# Designing a minibinder against a DUF5082 protein

The target is a DUF5082 domain-containing protein, possibly a single domain of it, from an unclassified Butyrivibrio.

Target sequence: MSRRSDIEHEIHSYERKIDNCERRMSRLEDIYDSMSTKRMYVESDVYEPERTYDMTFSEEFLGKLEQNSEEYQLEINNRTDTFLCNVTQFMNSIKRAIERLCEMIEEYRDRIGDLEAELDSLDDNDEY

Starting binder, 64 residues: MSKAERLRRAIRHARDLFEIMRRQGPDGGSPQVRDSFKEYIPLMRKARALYEERERPPEEEPPD

In silico complex, binder last:
């Protein structure tokens, strides 16, 4: 039955496309999770005070090294804000790519459903 | 964990993040992102070095 065989091959073609989308989603999810972890470390390591910050404040008049590092801290806070914003925008693009892959999978599954209904129609006719 | 050690970790992760973005497409490799990152890493390294100097313990007095 070449018509039945053609439909079955088309179903398998969609199934392979779904598998490919799922592998792409898995890779993007791993990248997203890795970026989320690294972003959190950059944010906390740049902004979070040390346990000994109170001792550092008591020394803020003591030397040029302390004044210079605190001035650099203010500048790196500002530049880190910009960097983390770029990271967040990129992570959002990954999330949108995952959403598009989900939509493609849904479309492929709908097409498989239509093809399976067509197979059922052919089987009904053949029985008669 | 010292501030210098925290900044060392932050620098490593920032480099990793930039590399991920650069590999994944032209948006991550835009001239604006690359130029901003090229200025960012040297600034972070300079801040780390200054904190490292502040955190270095004073040398002990040699015994007489």
């Amino acid at each position: 039955m070449s018509r039945r065989s053609d439909i079955e091959h088309e179903i398998h073609s969609y199934e392979r496309k779904i598998d490919n989308c799922e592998r792409r989603m898995s890779r993007l999810e791993d990248i997203y999770d890795s970026m989320s972890t690294k972003r959190m470390y950059v944010e906390s390591d740049v902004y979070e005070p040390e346990r000994t910050y109170d001792m550092t404040f008591s020394e803020e008049f003591l030397g040029k090294l302390e004044q210079n590092s605190e001035e650099y801290q203010l500048e790196i806070n500002n530049r880190t804000d910009t960097f983390l914003c770029n990271v967040t925008q990129f992570m959002n693009s990954i999330k949108r790519a995952i959403e598009r892959l989900c939509e493609m999978i849904e479309e492929y599954r709908d097409r498989i459903g239509d093809l399976e209904a067509e197979l059922d129609s052919l089987d009904d006719n053949d029985e008669y | 964990m010292s501030k210098a050690e925290r900044l060392r970790r932050a620098i490593r992760h920032a480099r990793d993040l930039f590399e991920i973005m650069r590999r994944q497409g032209p948006d991550g490799g835009s001239p604006q992102v690359r130029d901003s990152f090229k200025e960012y890493i040297p600034l972070m390294r300079k801040a780390r070095a200054l904190y490292e100097e502040r955190e270095r313990p004073p040398e002990e007095e040699p015994p007489d």

The site is mostly helical, with nonpolar target residues such as Met35, Ile76, Phe83 and Val87 alongside charged Lys38, Asp45 and Arg79. Two binder helices lie against it. All structures and binding effects here are computed rather than measured, and may be mistaken.

## Trial 1: Q24L and R54I

Binder Gln24 rests on target Phe90, while Arg54 touches target Leu65 and Glu66 and hydrogen-bonds to Ser69. Predicted binding moves sharply downward from the starting design, which remains the running best. Leu24 adds target Ile31, but Ile54 keeps only Leu65, and binder Lys46 loses its hydrogen bond to target Tyr72. The second helix may be less well anchored.

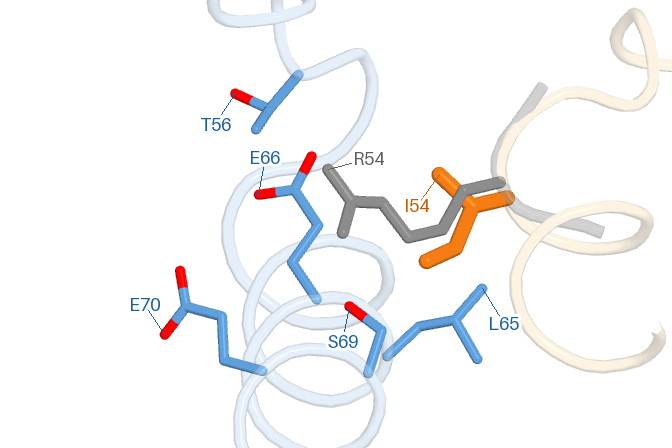
R54I near target Leu65, Glu66 and Ser69, with the old side chain gray, the new one orange and target residues blue. Throughout, dashed lines are the polar contacts of just the one model drawn; the text goes by what most predictions agree on, which may be fewer bonds.

## Trial 2: K3R and R6K

Binder Lys3 hydrogen-bonds to the backbone of target Asp45 and Val46, and Arg6 forms a salt bridge with Asp45. The variant is predicted to match the running best and is not kept. Arg3 preserves the backbone bonds and adds one to target Gln73, perhaps offsetting the salt bridge that Lys6 loses.

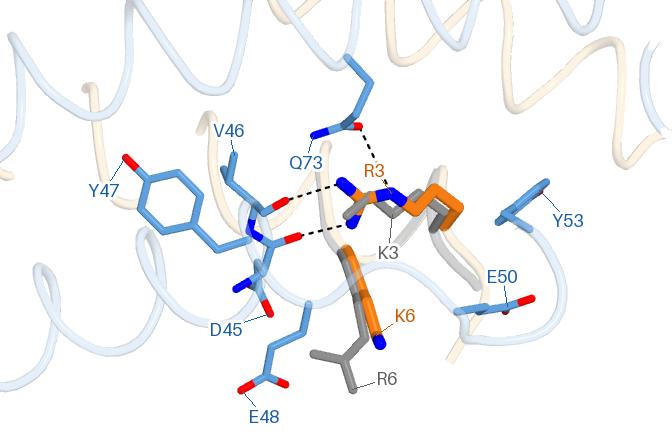
K3R and R6K near target Asp45, Val46 and Gln73.

## Trial 3: L17R and F37W

Binder Leu17 sits among target Met35, Lys38, Phe83 and Val87, and Phe37 also meets Phe83. The binder with both substitutions badly underperforms the running best in predicted binding. It cannot be placed reliably on the target. A buried charge or an oversized ring could each disrupt this largely nonpolar patch.

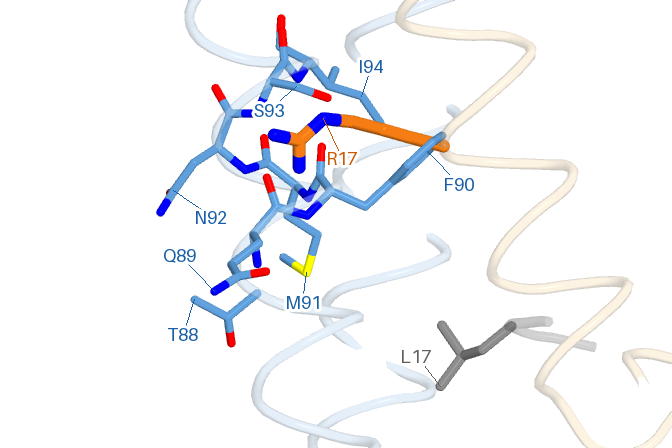
L17R, with the variant laid onto the earlier design's pose, near target Phe90, Met91 and Ile94.

## Trial 4: A10Q and L43H

Binder Ala10 only grazes the target, whereas Leu43 lies against target Tyr72, Glu75, Ile76 and Arg79. Modelled binding falls steeply. Gln10 hydrogen-bonds to target Thr80, but His43 contacts only Arg79. The new polar contacts probably cannot replace leucine's broad packing, though crowding by Gln10 may contribute.

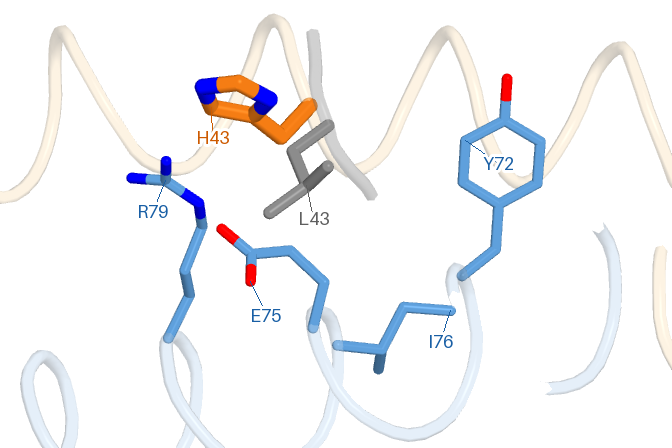
L43H beside target Tyr72, Glu75, Ile76 and Arg79.

## Trial 5: A10S, V33L and R54K

Binder Ala10 and Val33 make marginal contacts, and Arg54 meets target Leu65, Glu66 and Ser69. This variant is predicted to bind less well than the running best. Ser10 touches target Asp45, Leu33 stays marginal, and Lys54 trades arginine's contacts for a salt bridge with Glu66. Binder Leu7 and Met44 both leave target Ile76, suggesting looser packing.

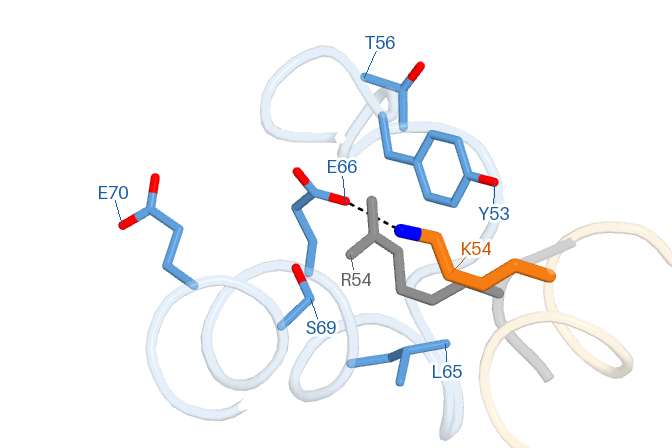
R54K near target Leu65, Glu66 and Ser69.

## Trial 6: R9I and G28F

Binder Arg9 lies on target Tyr41 and pairs with Asp45, while loop residue Gly28 skims target Phe90. In the model, the variant roughly equals the running best, which stays. Ile9 gives up the salt bridge and Phe28 settles against Phe90, so a loss and a gain may cancel.

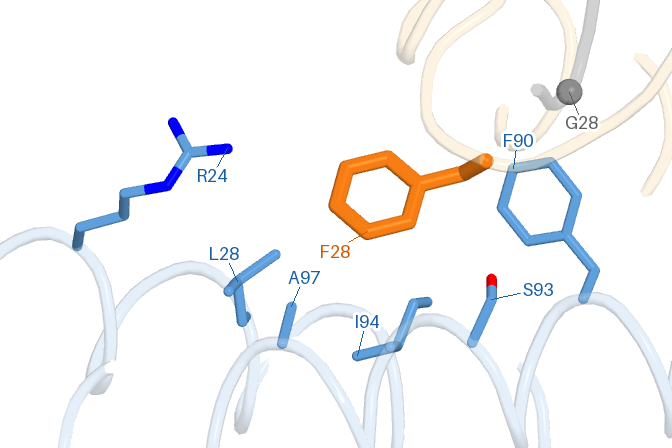
G28F near target Phe90 and Ile94, with the old binder laid onto the new pose.

## Trial 7: F18W and K46L

Binder Phe18 hardly reaches target Phe83, and Lys46 both touches and hydrogen-bonds to target Tyr72. Predicted binding moves downward. Trp18 gains nothing, and Leu46 still touches Tyr72 but has no polar tip to bond with it. That loss, with reduced packing on target Ile76, may account for the decline.

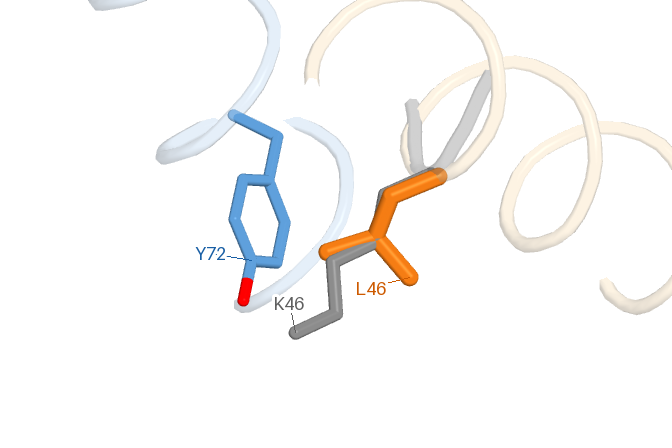
K46L beside target Tyr72.

## Trial 8: R6Q, L7Y and E39K

Binder Arg6 and Glu39 form salt bridges with target Asp45 and Arg79, respectively, and Leu7 touches target Val46 and Ile76. This variant outperforms the running best in predicted binding, and all three substitutions are carried forward.

Tyr7 keeps Ile76 and hydrogen-bonds to target Gln73. Gln6 and Lys39 still touch their partners, but both salt bridges vanish, as do the backbone bonds made by binder Lys3. Tyrosine's combination of ring and hydroxyl may help, although its effect is not isolated.

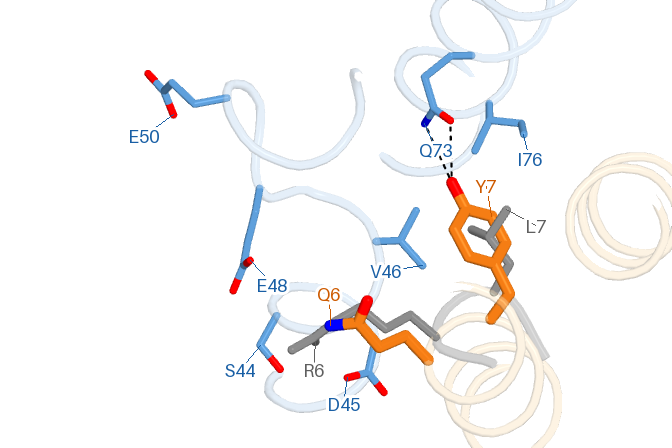
L7Y and R6Q near target Asp45, Val46, Gln73 and Ile76.

## Trial 9: Y7L and R54W

Binder Tyr7 engages target Gln73 and Ile76, and Arg54 now pairs with target Asp54 and touches Phe57. The variant is expected to underperform the running best. Leu7 merely brushes target Asp45, while Trp54 shifts to target Glu60, Phe61 and Lys64. The result fits a useful role for tyrosine, but the lost salt bridge confounds it.

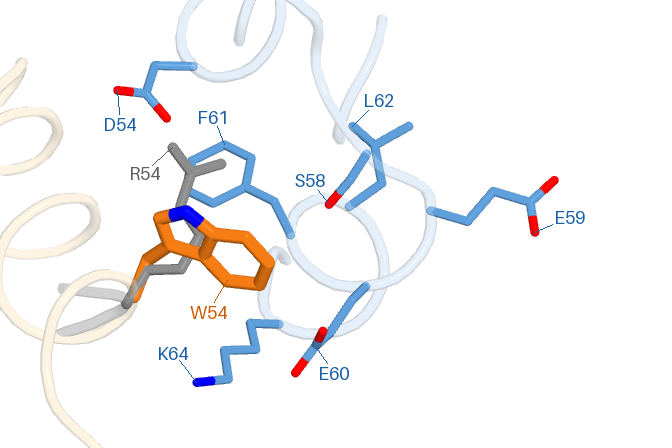
R54W near target Asp54, Glu60, Phe61 and Lys64.

## Trial 10: D16E, V33L and D64S

Binder Asp16 pairs with target Lys38, Val33 now touches target Asn86, and terminal Asp64 has no lasting partner. Computed binding drops below the running best. Glu16 and Leu33 keep the same partners and Ser64 remains free, so the contacts do not explain the decline.

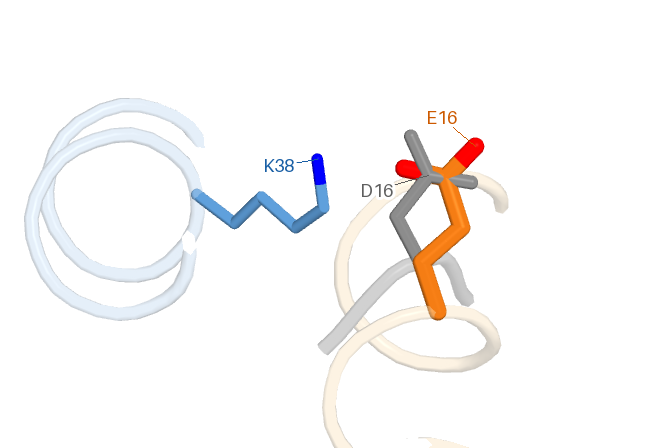
D16E beside target Lys38.

## Trial 11: S36T and R54N

Binder Ser36 lies just within reach of target Thr82 and Asn86, and Arg54 contacts target Asp54 and Phe57. The variant is predicted to bind far less well. Thr36 touches target Thr82 and Phe83 and hydrogen-bonds to Asn86, while Asn54 loses the salt bridge but touches target Phe57 and Leu62. Both side chains suit helices less than alanine or arginine does, but the contacts offer no clear cause for so large a drop.

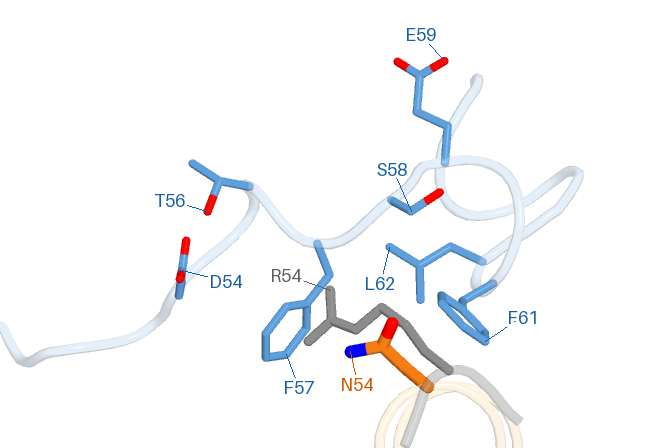
R54N near target Asp54, Phe57 and Leu62.

## Trial 12: L17E and L43V

Binder Leu17 occupies the patch around target Met35, Phe83 and Val87, and Leu43 spans target Tyr72, Glu75, Ile76 and Arg79. The modelled binder falls far short of the running best. Glu17 keeps its neighbours and hydrogen-bonds to the backbone of target Arg39, but burying a carboxylate is probably costly. The shorter Val43 retains a backbone hydrogen bond with Tyr72 yet loses its packing there.

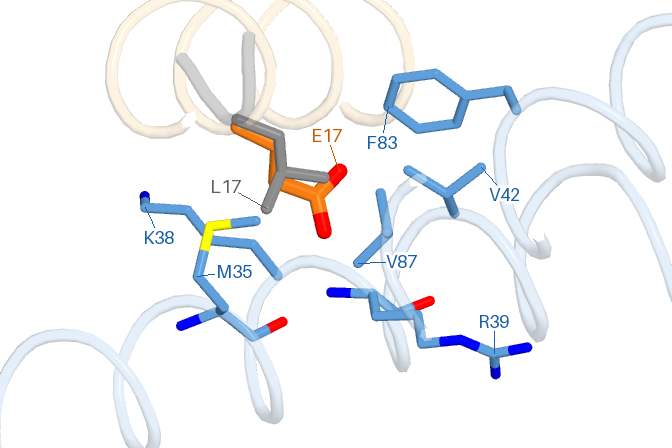
L17E among target Met35, Lys38, Arg39, Phe83 and Val87.

## Trial 13: Q6K and R54E

Binder Gln6 touches target Asp45, and Arg54 pairs with target Asp54. Predicted binding moves neither up nor down, and the running best stands. Lys6 gains a salt bridge with target Glu48, while Glu54 has no stable contact. Either these effects cancel or arginine's salt bridge matters little, which cautions against blaming its loss for earlier declines.

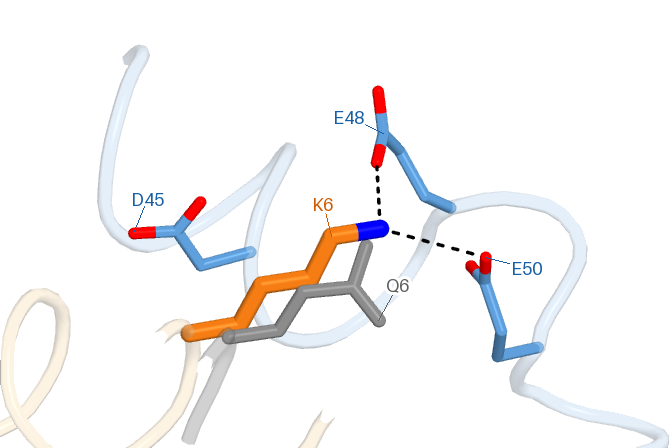
Q6K near target Asp45 and Glu48.

## Trial 14: K3R and Q24L

Binder Lys3 now only grazes target Arg51 and Asp54, and Gln24 rests on target Phe90. This variant is predicted to outperform the running best, and both substitutions are kept. Arg3 hydrogen-bonds to the backbone of target Asp45 and lies against Pro49, while Leu24 moves onto target Ile31. Arginine's reach and leucine's nonpolar fit may both help. Neither improved the design when tried earlier with other substitutions, so context appears to matter.

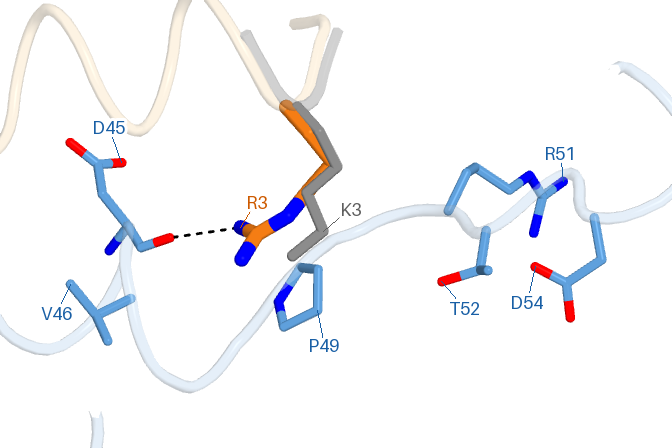
K3R near target Asp45, Pro49, Arg51 and Asp54.

## Trial 15: Q6Y, M21F and L43F

Binder Gln6 touches target Asp45, Met21 meets target Met35, Val87 and Phe90, and Leu43 lies between target Tyr72 and Arg79. The variant matches the running best in predicted binding and is not kept. Tyr6 adds target Glu48 and Pro49, while Phe21 keeps only Phe90. Phe43 preserves leucine's side-chain packing, suggesting that this position accepts another large nonpolar residue.

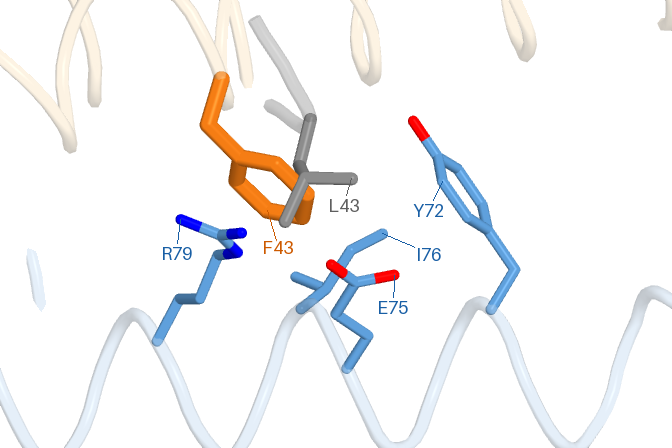
L43F beside target Tyr72, Glu75, Ile76 and Arg79.

## Trial 16: A14S, A47F and R54I

Binder Ala14 touches target Phe83, Ala47 sits against target Tyr72, and Arg54 now lies on target Phe57 and Phe61. Modelled binding moves downward. Ser14 keeps Phe83, Phe47 adds target Glu50 and Ile76, and Ile54 keeps only Phe61. Binder Leu43 loses its backbone bond to Tyr72, and Leu50 leaves that residue, so the added bulk may displace the helix.

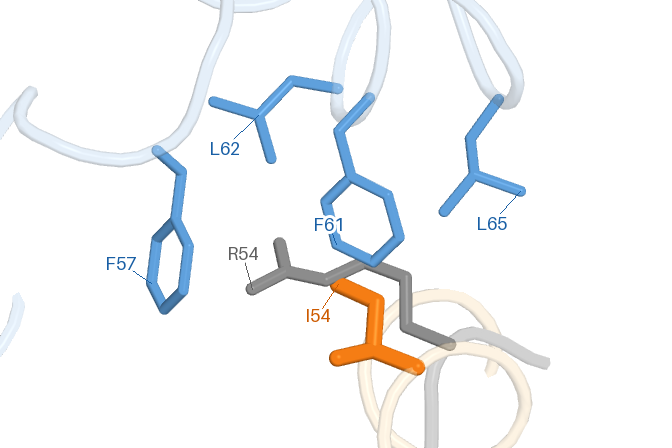
R54I near target Phe57 and Phe61.

## What this target wants from a binder

The best design comes from trial 14. It carries K3R, R6Q, L7Y, Q24L and E39K and is predicted, with a confidently modelled interface, to bind better than the start.

Final sequence: MSRAEQYRRAIRHARDLFEIMRRLGPDGGSPQVRDSFKKYIPLMRKARALYEERERPPEEEPPD

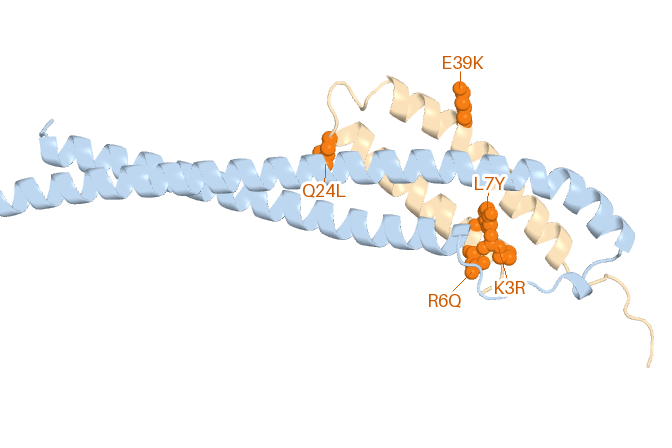
The final complex, with the target pale blue, the binder pale orange and side chains that differ from the start as orange spheres.

The predictions favor nonpolar packing in two areas. Binder Leu17, Ile20, Met21 and Phe37 cover target Met35, Phe83, Val87 and Phe90, with Leu24 reaching Ile31. Binder position 43 appears to need a large nonpolar side chain, leucine or phenylalanine, against target Tyr72 and Ile76. Nearby, binder Tyr40, never varied, touches target Phe83 and hydrogen-bonds to Thr80.

Around these areas, the favored design bonds binder Arg3 to the backbone of target Asp45 and pairs binder Arg9 and Asp16 with target Asp45 and Lys38. Salt bridges at binder positions 6 and 39 seem dispensable. Tyr7 is retained, though its contacts do not persist in the final model, and no replacement for Arg54 accompanies a gain.

The predictions argue against a charge at binder position 17, a small or polar residue at 43, and possibly bulk at 47. Because every trial combines substitutions, these preferences remain inferences.